User: The target is a bacterial four helix bundle protein.

Target sequence: MAAITRFEDILAWQKGRELTQLIYRCSRQDDFARDFALKDQIRRASISITSNIAEGFERDGNKEFVQFLSHAKASCGEVRSQLYVAYDERYLDEPEFEDLQNKCREISRLINGFINYLNKSDFRGRKYIRELREPYMVDSQIC

Starting antibody Fv: VH: QVQLVQSGAEVKKPGASVKVSCKAFGYTSTSSDIHWVRQAPGQGLEWVGWISLDAGFKNYAQKFQGRVTMTRDTSISTAYMELSRLRSDDTAVYYCARPDIVVIAFLIWGQGTMVTVSS VL: DIQMTQSPSSVSASVGDRVTIACRASESFLIIINWYQQRPGKAPQLLIYADDKLQSGVPSRFSGSGSGTDFTLTINSLQPEDFATYYCQQVFITPVTFGGGTKLEIK

Predicted starting complex, target first:
Amino acid sequence: MAAITRFEDILAWQKGRELTQLIYRCSRQDDFARDFALKDQIRRASISITSNIAEGFERDGNKEFVQFLSHAKASCGEVRSQLYVAYDERYLDEPEFEDLQNKCREISRLINGFINYLNKSDFRGRKYIRELREPYMVDSQIC
Amino acid sequence: QVQLVQSGAEVKKPGASVKVSCKAFGYTSTSSDIHWVRQAPGQGLEWVGWISLDAGFKNYAQKFQGRVTMTRDTSISTAYMELSRLRSDDTAVYYCARPDIVVIAFLIWGQGTMVTVSS
Amino acid sequence: DIQMTQSPSSVSASVGDRVTIACRASESFLIIINWYQQRPGKAPQLLIYADDKLQSGVPSRFSGSGSGTDFTLTINSLQPEDFATYYCQQVFITPVTFGGGTKLEIK
């Protein structure tokens, strides 16, 4: 029986997708669009948040999932750091900067919630191992 | 001091639409997301969906897909939920709620908007 | 969808009693529970987040516990203001889902 069938249902992934949309929107504007080095780095870091969550979800075992979630959290930290550069260069005004900072903090806390949960269940065995062992729900829209 | 203030009660006929507003006041470390939750008389809480005030990103519960539309007006910090093709079982109090980024729970709730659907 | 089953649906108790409310998730993956109190005619208010953490201003007679699929809210030494309806919630996986509620009434 599959607990969660899609990484798209994970709130942290949804929030990472939103952040990426906002990063692309702001880095498409004016002088930020012309700073190719920062634009490229911050876009890559933002995409890595959702990519790592999705990849970790698709892997077997909680240990691998925690590793990918840790990488996603690190990428979130990269975005948050790079936003200071965008702010210092005046590509962002203070409200935009603060809002994006808060979104990065929210994502990091959601990812931490995942990591803490997975670590709590590790000494009993892995949910993924039991789910992969036997398909007990056949409806793919649930699984 | 953070508040969510909702529009007033509505009485609607079956087949009509209703649009409920939720205005955010004050600043805090709360999320920019507005979640909508309804409660039929004497019943439990049912999540409808969420909208980001910043990006307008939306996620609706499958039950409401095709009947609900969430929008926002960032200039007045207001989120809207519109529910179409109303039925009598849509009669409920509709709440907006704003999660907190530290506790990741619905910390701030609006006062609720009663929507009554009757012929 | 993750379904949250609360039990009992109602409980009758006296001031000073100890009450335990159960919440069971249909899935065990990524289930982290918040608890809300709702008084009649009012919006819900957060009591417990992240399974067992008290929200600021919540009396210490409230506690949360549990893991996996089984979670509990315990109220030690009930007070008159505790007679309300209680909901568990998971929020990490959409759709966000609540338990059916437990109404705590005066005996």
């Amino acid at each position: 029986m599959a607990a969660i069938t899609r990484f798209e249902d994970i709130l942290a992934w949804q929030k990472g997708r939103e952040l990426t949309q906002l990063i692309y929107r702001c880095s498409r504007q004016d002088d930020f669009a012309r700073d190719f080095a920062l634009k490229d780095q911050i876009r890559r870091a933002s995409i890595s948040i959702t990519s790592n969550i999705a990849e970790g979800f698709e892997r077997d075992g909680n240990k691998e999932f925690v590793q990918f979630l840790s990488h996603a959290k690190a990428s979130c930290g990269e975005v948050r750091s790079q936003l200071y550069v965008a702010y210092d260069e005046r590509y962002l005004d203070e409200p935009e900067f603060e809002d994006l900072q808060n979104k990065c903090r929210e994502i990091s806390r959601l990812i931490n919630g995942f990591i803490n949960y997975l670590n709590k269940s590790d000494f009993r065995g892995r949910k993924y191992i039991r789910e992969l062992r036997e398909p007990y729900m056949v409806d793919s829209q649930i699984c | 001091q953070v508040q969510l203030v909702q529009s007033g009660a509505e009485v609607k006929k079956p087949g009509a639409s209703v649009k409920v507003s939720c205005k955010a006041f004050g600043y805090t470390s709360t999320s920019s997301d507005i979640h909508w939750v309804r409660q039929a008389p004497g019943q439990g809480l049912e999540w409808v969906g969420w909208i980001s005030l910043d990006a307008g990103f939306k996620n609706y519960a499958q039950k409401f897909q095709g009947r609900v539309t969430m929008t926002r007006d960032t200039s007045i910090s207001t989120a809207y939920m519109e529910l179409s093709r109303l039925r009598s079982d849509d009669t409920a109090v509709y709440y907006c709620a704003r999660p907190d980024i530290v506790v990741i729970a619905f910390l701030i709730w609006g006062q609720g908007t009663m929507v009554t659907v009757s012929s | 969808d993750i379904q949250m089953t609360q039990s009992p649906s109602s409980v009758s108790a006296s001031v000073g009693d100890r009450v335990t409310i159960a919440c069971r998730a249909s899935e065990s993956f990524l289930i982290i529970i918040n608890w809300y109190q709702q008084r009649p005619g009012k919006a819900p208010q957060l009591l417990i987040y992240a399974d067992d953490k008290l929200q600021s201003g919540v009396p210490s007679r409230f506690s949360g516990s549990g893991s996996g699929t089984d979670f509990t809210l315990t109220i030690n030494s009930l007070q008159p203001e505790d007679f309300a309806t209680y909901y568990c919630q998971q929020v990490f996986i959409t759709p966000v889902t609540f338990g059916g509620g437990t109404k705590l009434e005066i005996k």

Advisor: All structures and effects on binding here are computed predictions, with nothing measured in an assay.

User: Number each chain sequentially, with HC and LC marking the antibody's heavy and light chains. What happens with HC S32→H, D33→Y and S52→R together?

Advisor: The combination is predicted to destabilize the complex severely, so the start remains the baseline. Originally, HC S32 and S52 hydrogen-bond to target K103 and E18, respectively, while HC D33 forms a salt bridge with target K15 despite lying near the like charges of E18 and E106. The variant cannot be placed reliably on the target. Larger side chains may crowd this polar patch, but no single replacement can be blamed.

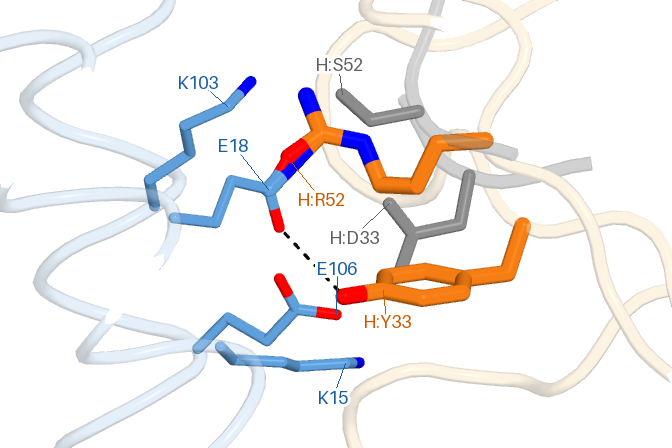
HC D33→Y and S52→R with target K15, E18, K103 and E106, showing old side chains in gray, new ones in orange and target residues in blue. Dashes in these pictures mark polar contacts in a single prediction; the description keeps to bonds found in a majority of the models.

User: What about LC F29→Y, in CDR-L1?

Advisor: Predicted binding is essentially unchanged, and the baseline stays. The phenylalanine rests against target F57 and F65, whereas tyrosine only grazes target Y117. The contacts do not explain why leaving that aromatic patch costs so little.

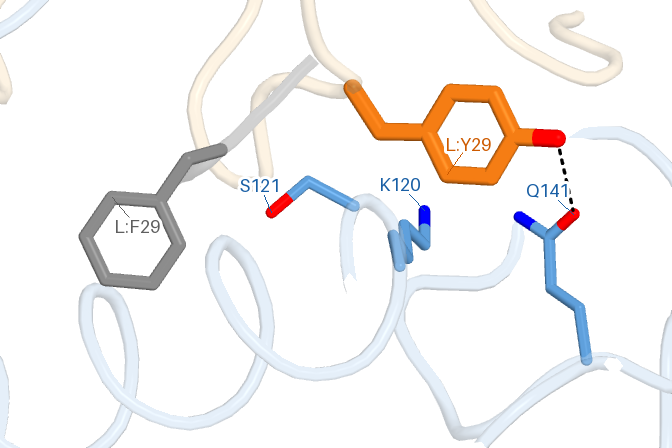
LC F29→Y, with the old binder overlaid on the new pose, alongside target K120, S121 and Q141.

User: And LC T94→Y, in CDR-L3?

Advisor: This is predicted to impair binding greatly, so threonine stays. Tyrosine preserves the backbone-to-backbone hydrogen bond with target D9 and lies against L11 and Q14, but loses threonine's other bonds to the D9 backbone and to Q14. HC W50 also loses its hold on target Q14 and K15, suggesting that the bulky ring disturbs its neighbors.

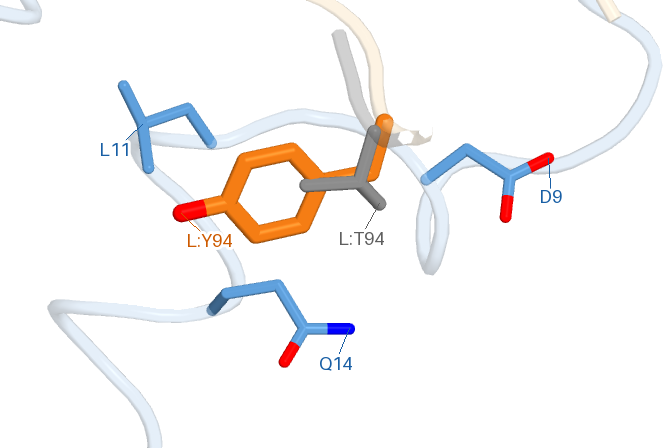
LC T94→Y with target D9, L11 and Q14.

User: What does HC P99→L do in CDR-H3?

Advisor: It is predicted to boost binding and becomes the baseline. Proline has no consistent target contact, while leucine just reaches target L11 and E106. The antibody shifts, bringing LC F29 against target F114. The benefit may come from this repositioning, or from freeing the loop of proline's constraint.

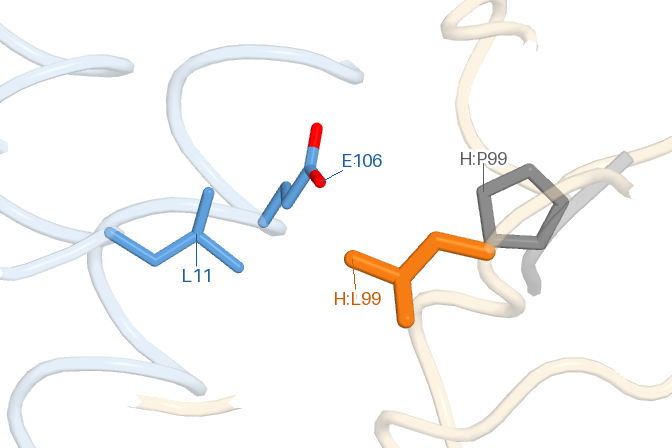
HC P99→L beside target L11 and E106.

User: On that baseline, how does LC F29→M fare?

Advisor: The complex is predicted to be about as stable, so phenylalanine is retained. Methionine meets target F123 instead of I10, F57, F65 and F114. In the altered pose, LC I31 and F92 gain contacts with target Y117 and F114, respectively. These may offset the lost backbone bond from LC S28 to target Y117 and the lost contact between LC L30 and target F114.

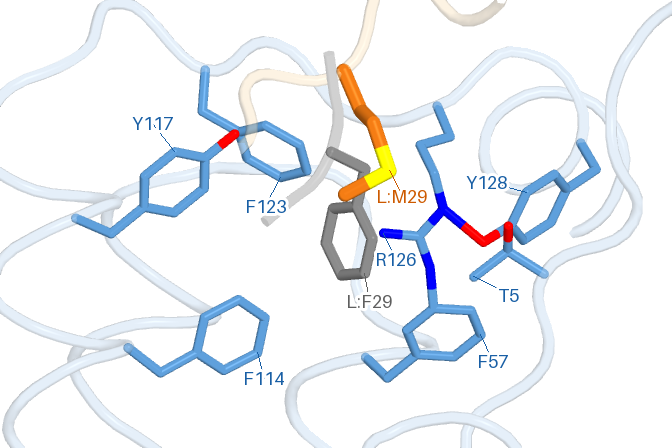
LC F29→M with target T5, F57, F114, Y117, F123, R126 and Y128.

User: What follows from HC F57→E, in CDR-H2?

Advisor: The replacement is predicted to diminish binding and is dropped. The ring covers target R17, E18 and Q21. Glutamate makes a salt bridge with target R17 and still touches E18, but loses Q21. Broad coverage seems worth more than the charge pair, perhaps partly because the new acid sits beside another.

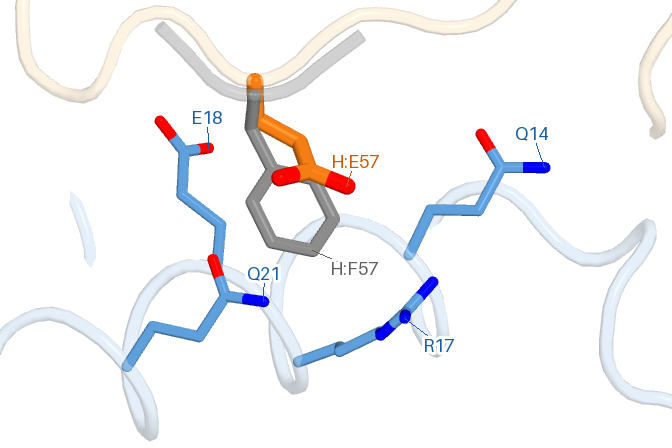
HC F57→E near target Q14, R17, E18 and Q21.

User: And nearby HC N59→S?

Advisor: Serine is predicted to destabilize the complex, so the baseline holds. Either side chain only brushes target Q14, but the pose moves. HC I101 gains target L110 as LC F92 loses it, and LC F29 loses target F114. LC L30 gains target F65 and L118 but gives up a backbone bond to Y117. The penalty may therefore be indirect.

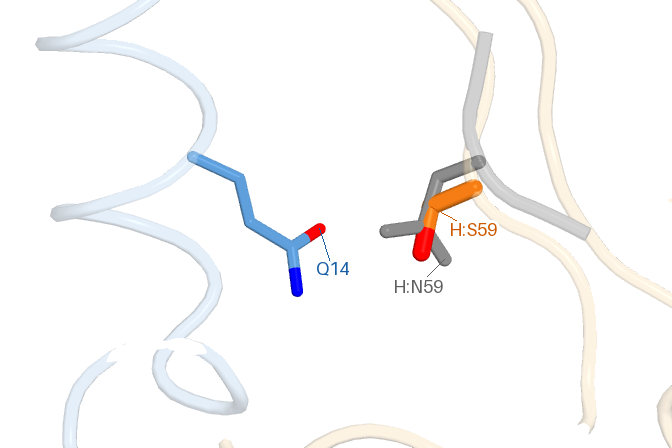
HC N59→S beside target Q14.

User: What is the effect of LC F29→R?

Advisor: This step leaves predicted binding about level and is not carried forward. Arginine lies against target F57 and hydrogen-bonds to its backbone, which may compensate for losing the ring's wider hydrophobic contacts. The antibody also shifts, and LC L30 loses its backbone bond to target Y117.

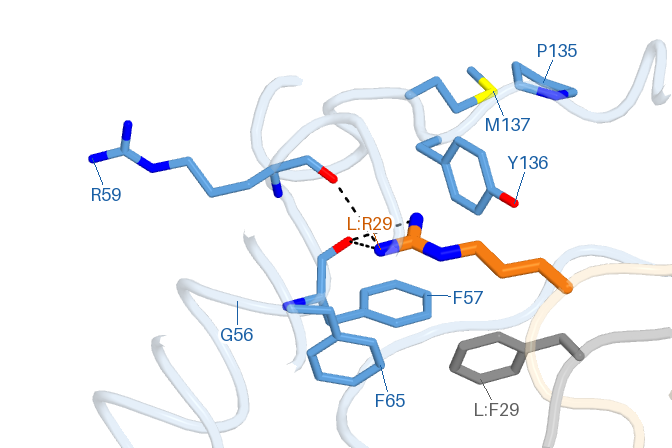
LC F29→R with target G56, F57, R59, F65, P135, Y136 and M137.

User: How about LC T94→H?

Advisor: Histidine is predicted to impair binding, and threonine stays again. The backbone pairing with target D9 and a hydrogen bond to Q14 survive, but the additional bond to the D9 backbone does not. As with tyrosine, HC W50 loses its contacts with target Q14 and K15, so a ring appears too large here.

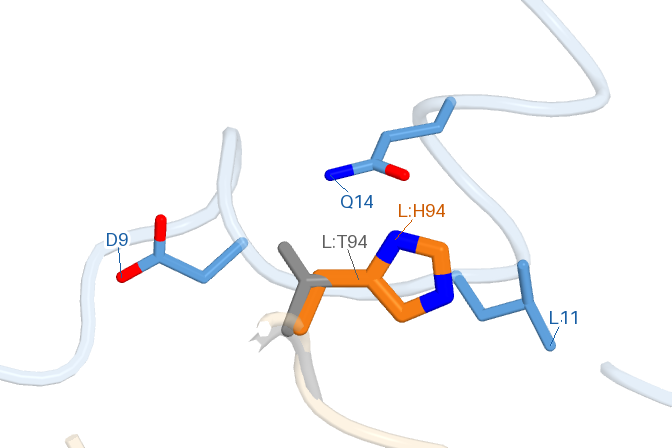
LC T94→H with target D9, L11 and Q14.

User: What does HC Y27→V do in CDR-H1?

Advisor: No appreciable change in binding is predicted, and the baseline stands. Neither residue maintains contact with the target, which probably explains the indifference.

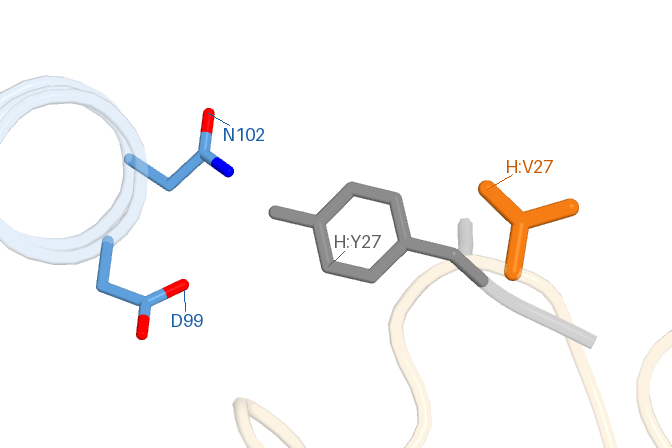
HC Y27→V shown with target D99 and N102.

User: What about combining HC D54→S, HC L99→F and LC F92→M?

Advisor: Together they are predicted to stabilize the complex, and all enter the baseline. In CDR-H2, HC D54 has a salt bridge to target K103 but sits near the acidic D99. Serine hydrogen-bonds to both, plausibly relieving repulsion. HC F99 settles against target L11 and L110, a hydrophobic surface suited to its ring, whereas leucine makes only glancing contacts.

LC M92 keeps the backbone bond to target L11 and the contact with L110, but loses G113. The pose also adjusts, and HC S52 gains a hydrogen bond to target K103. This step cannot separate the contributions of its replacements.

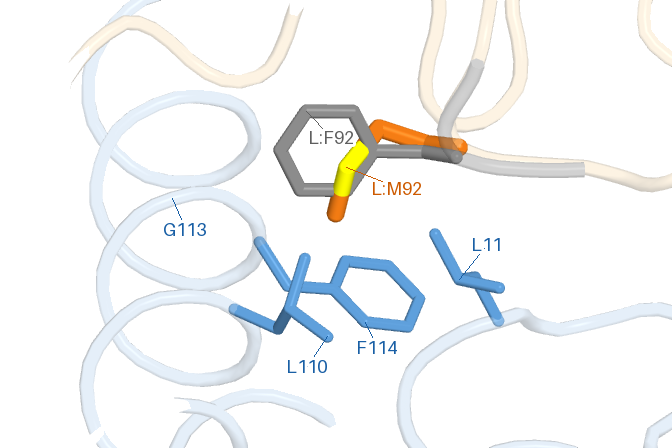
LC F92→M with target L11, L110, G113 and F114.

User: How does LC D51→W, in CDR-L2, compare with that baseline?

Advisor: Its predicted effect is neutral, so aspartate remains. Tryptophan exchanges the salt bridge with target K120 for packing against Y117 and K120, apparently an even trade.

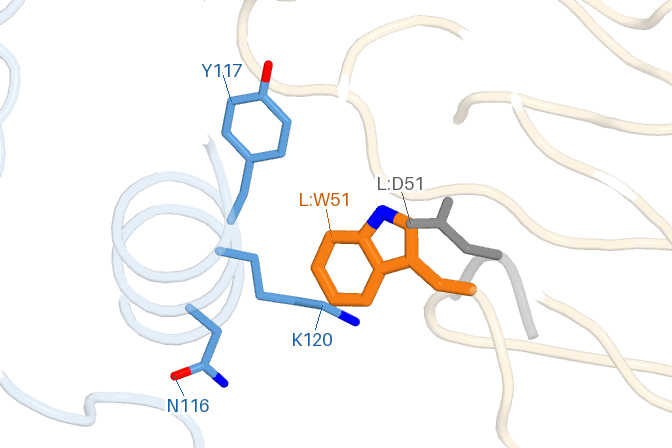
LC D51→W near target N116, Y117 and K120.

User: And LC D51→Q?

Advisor: Predicted stability again hardly moves, and the baseline is kept. Glutamine loses the salt bridge and only skims target Y117, while LC L30 picks up target L118. With the tryptophan result, this suggests that the charge pair is dispensable.

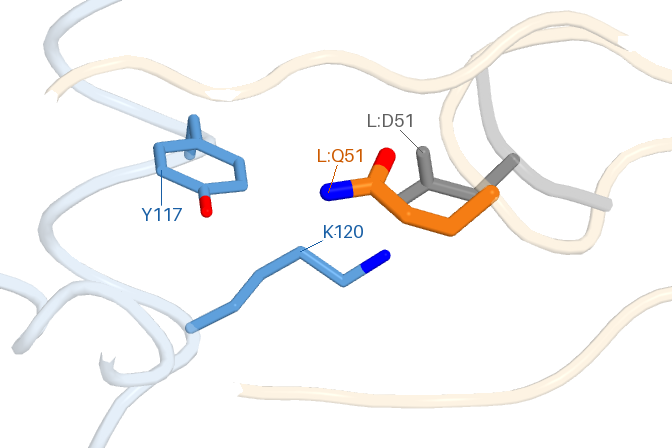
LC D51→Q with target Y117 and K120.

User: What happens with HC I101→Y, in CDR-H3?

Advisor: Tyrosine is predicted to improve binding and joins the baseline. Isoleucine contacts target E106, R109 and L110; tyrosine keeps E106 and L110 and reaches K15. HC V102 takes over target R109, while HC S52 loses its bond to target K103. A longer aromatic side chain with a polar tip may suit this boundary between hydrophobic and charged surfaces.

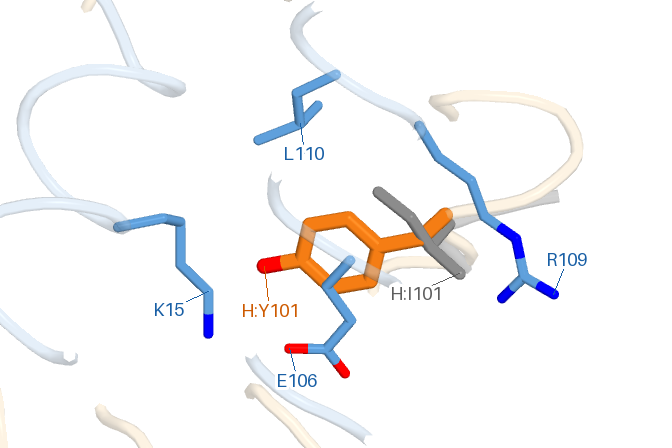
HC I101→Y with target K15, E106, R109 and L110.

User: Which design is best overall?

Advisor: The one carrying HC D54→S, HC P99→F, HC I101→Y and LC F92→M. Relative to the start, this set is predicted to boost binding greatly.

Its sequence is: VH: QVQLVQSGAEVKKPGASVKVSCKAFGYTSTSSDIHWVRQAPGQGLEWVGWISLSAGFKNYAQKFQGRVTMTRDTSISTAYMELSRLRSDDTAVYYCARFDYVVIAFLIWGQGTMVTVSS VL: DIQMTQSPSSVSASVGDRVTIACRASESFLIIINWYQQRPGKAPQLLIYADDKLQSGVPSRFSGSGSGTDFTLTINSLQPEDFATYYCQQVMITPVTFGGGTKLEIK

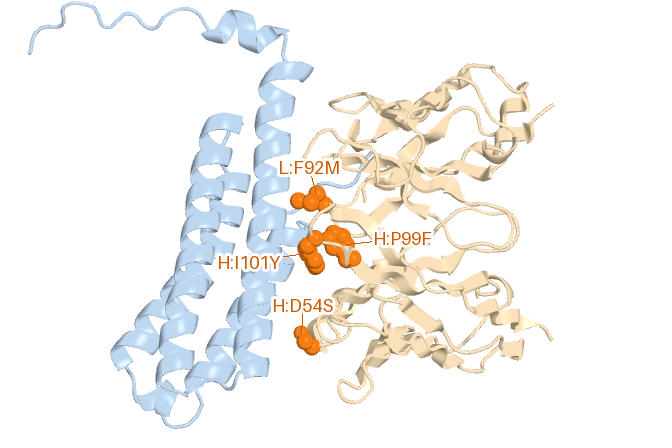
The whole final complex, with the target in pale blue, the binder in pale orange and side chains that differ from the start as orange spheres.

User: What does this target want from a binder?

Advisor: The predictions favor hydrophobic coverage of target L11 and L110, supplied by HC W50, F99, Y101 and I104 and by LC M92. Alongside, LC F29, L30, I32 and I93 cover the patch around target I10, F114 and Y117. At HC 57, an aromatic ring across target R17, E18 and Q21 is preferred to an acid.

At the polar sites, they favor compact side chains: LC T94 bonding to target D9 and Q14, HC D33 to target K15, and HC S52 to target E18. Neutral HC S54 appears to suit the mixed charges of target D99 and K103, though it is assessed only in combination.

LC 29, LC 51 and HC 27 tolerate the replacements tried, without gain. The predictions argue against rings at LC 94, shortening HC N59 to serine, and enlarging HC 32, 33 and 52 all at once.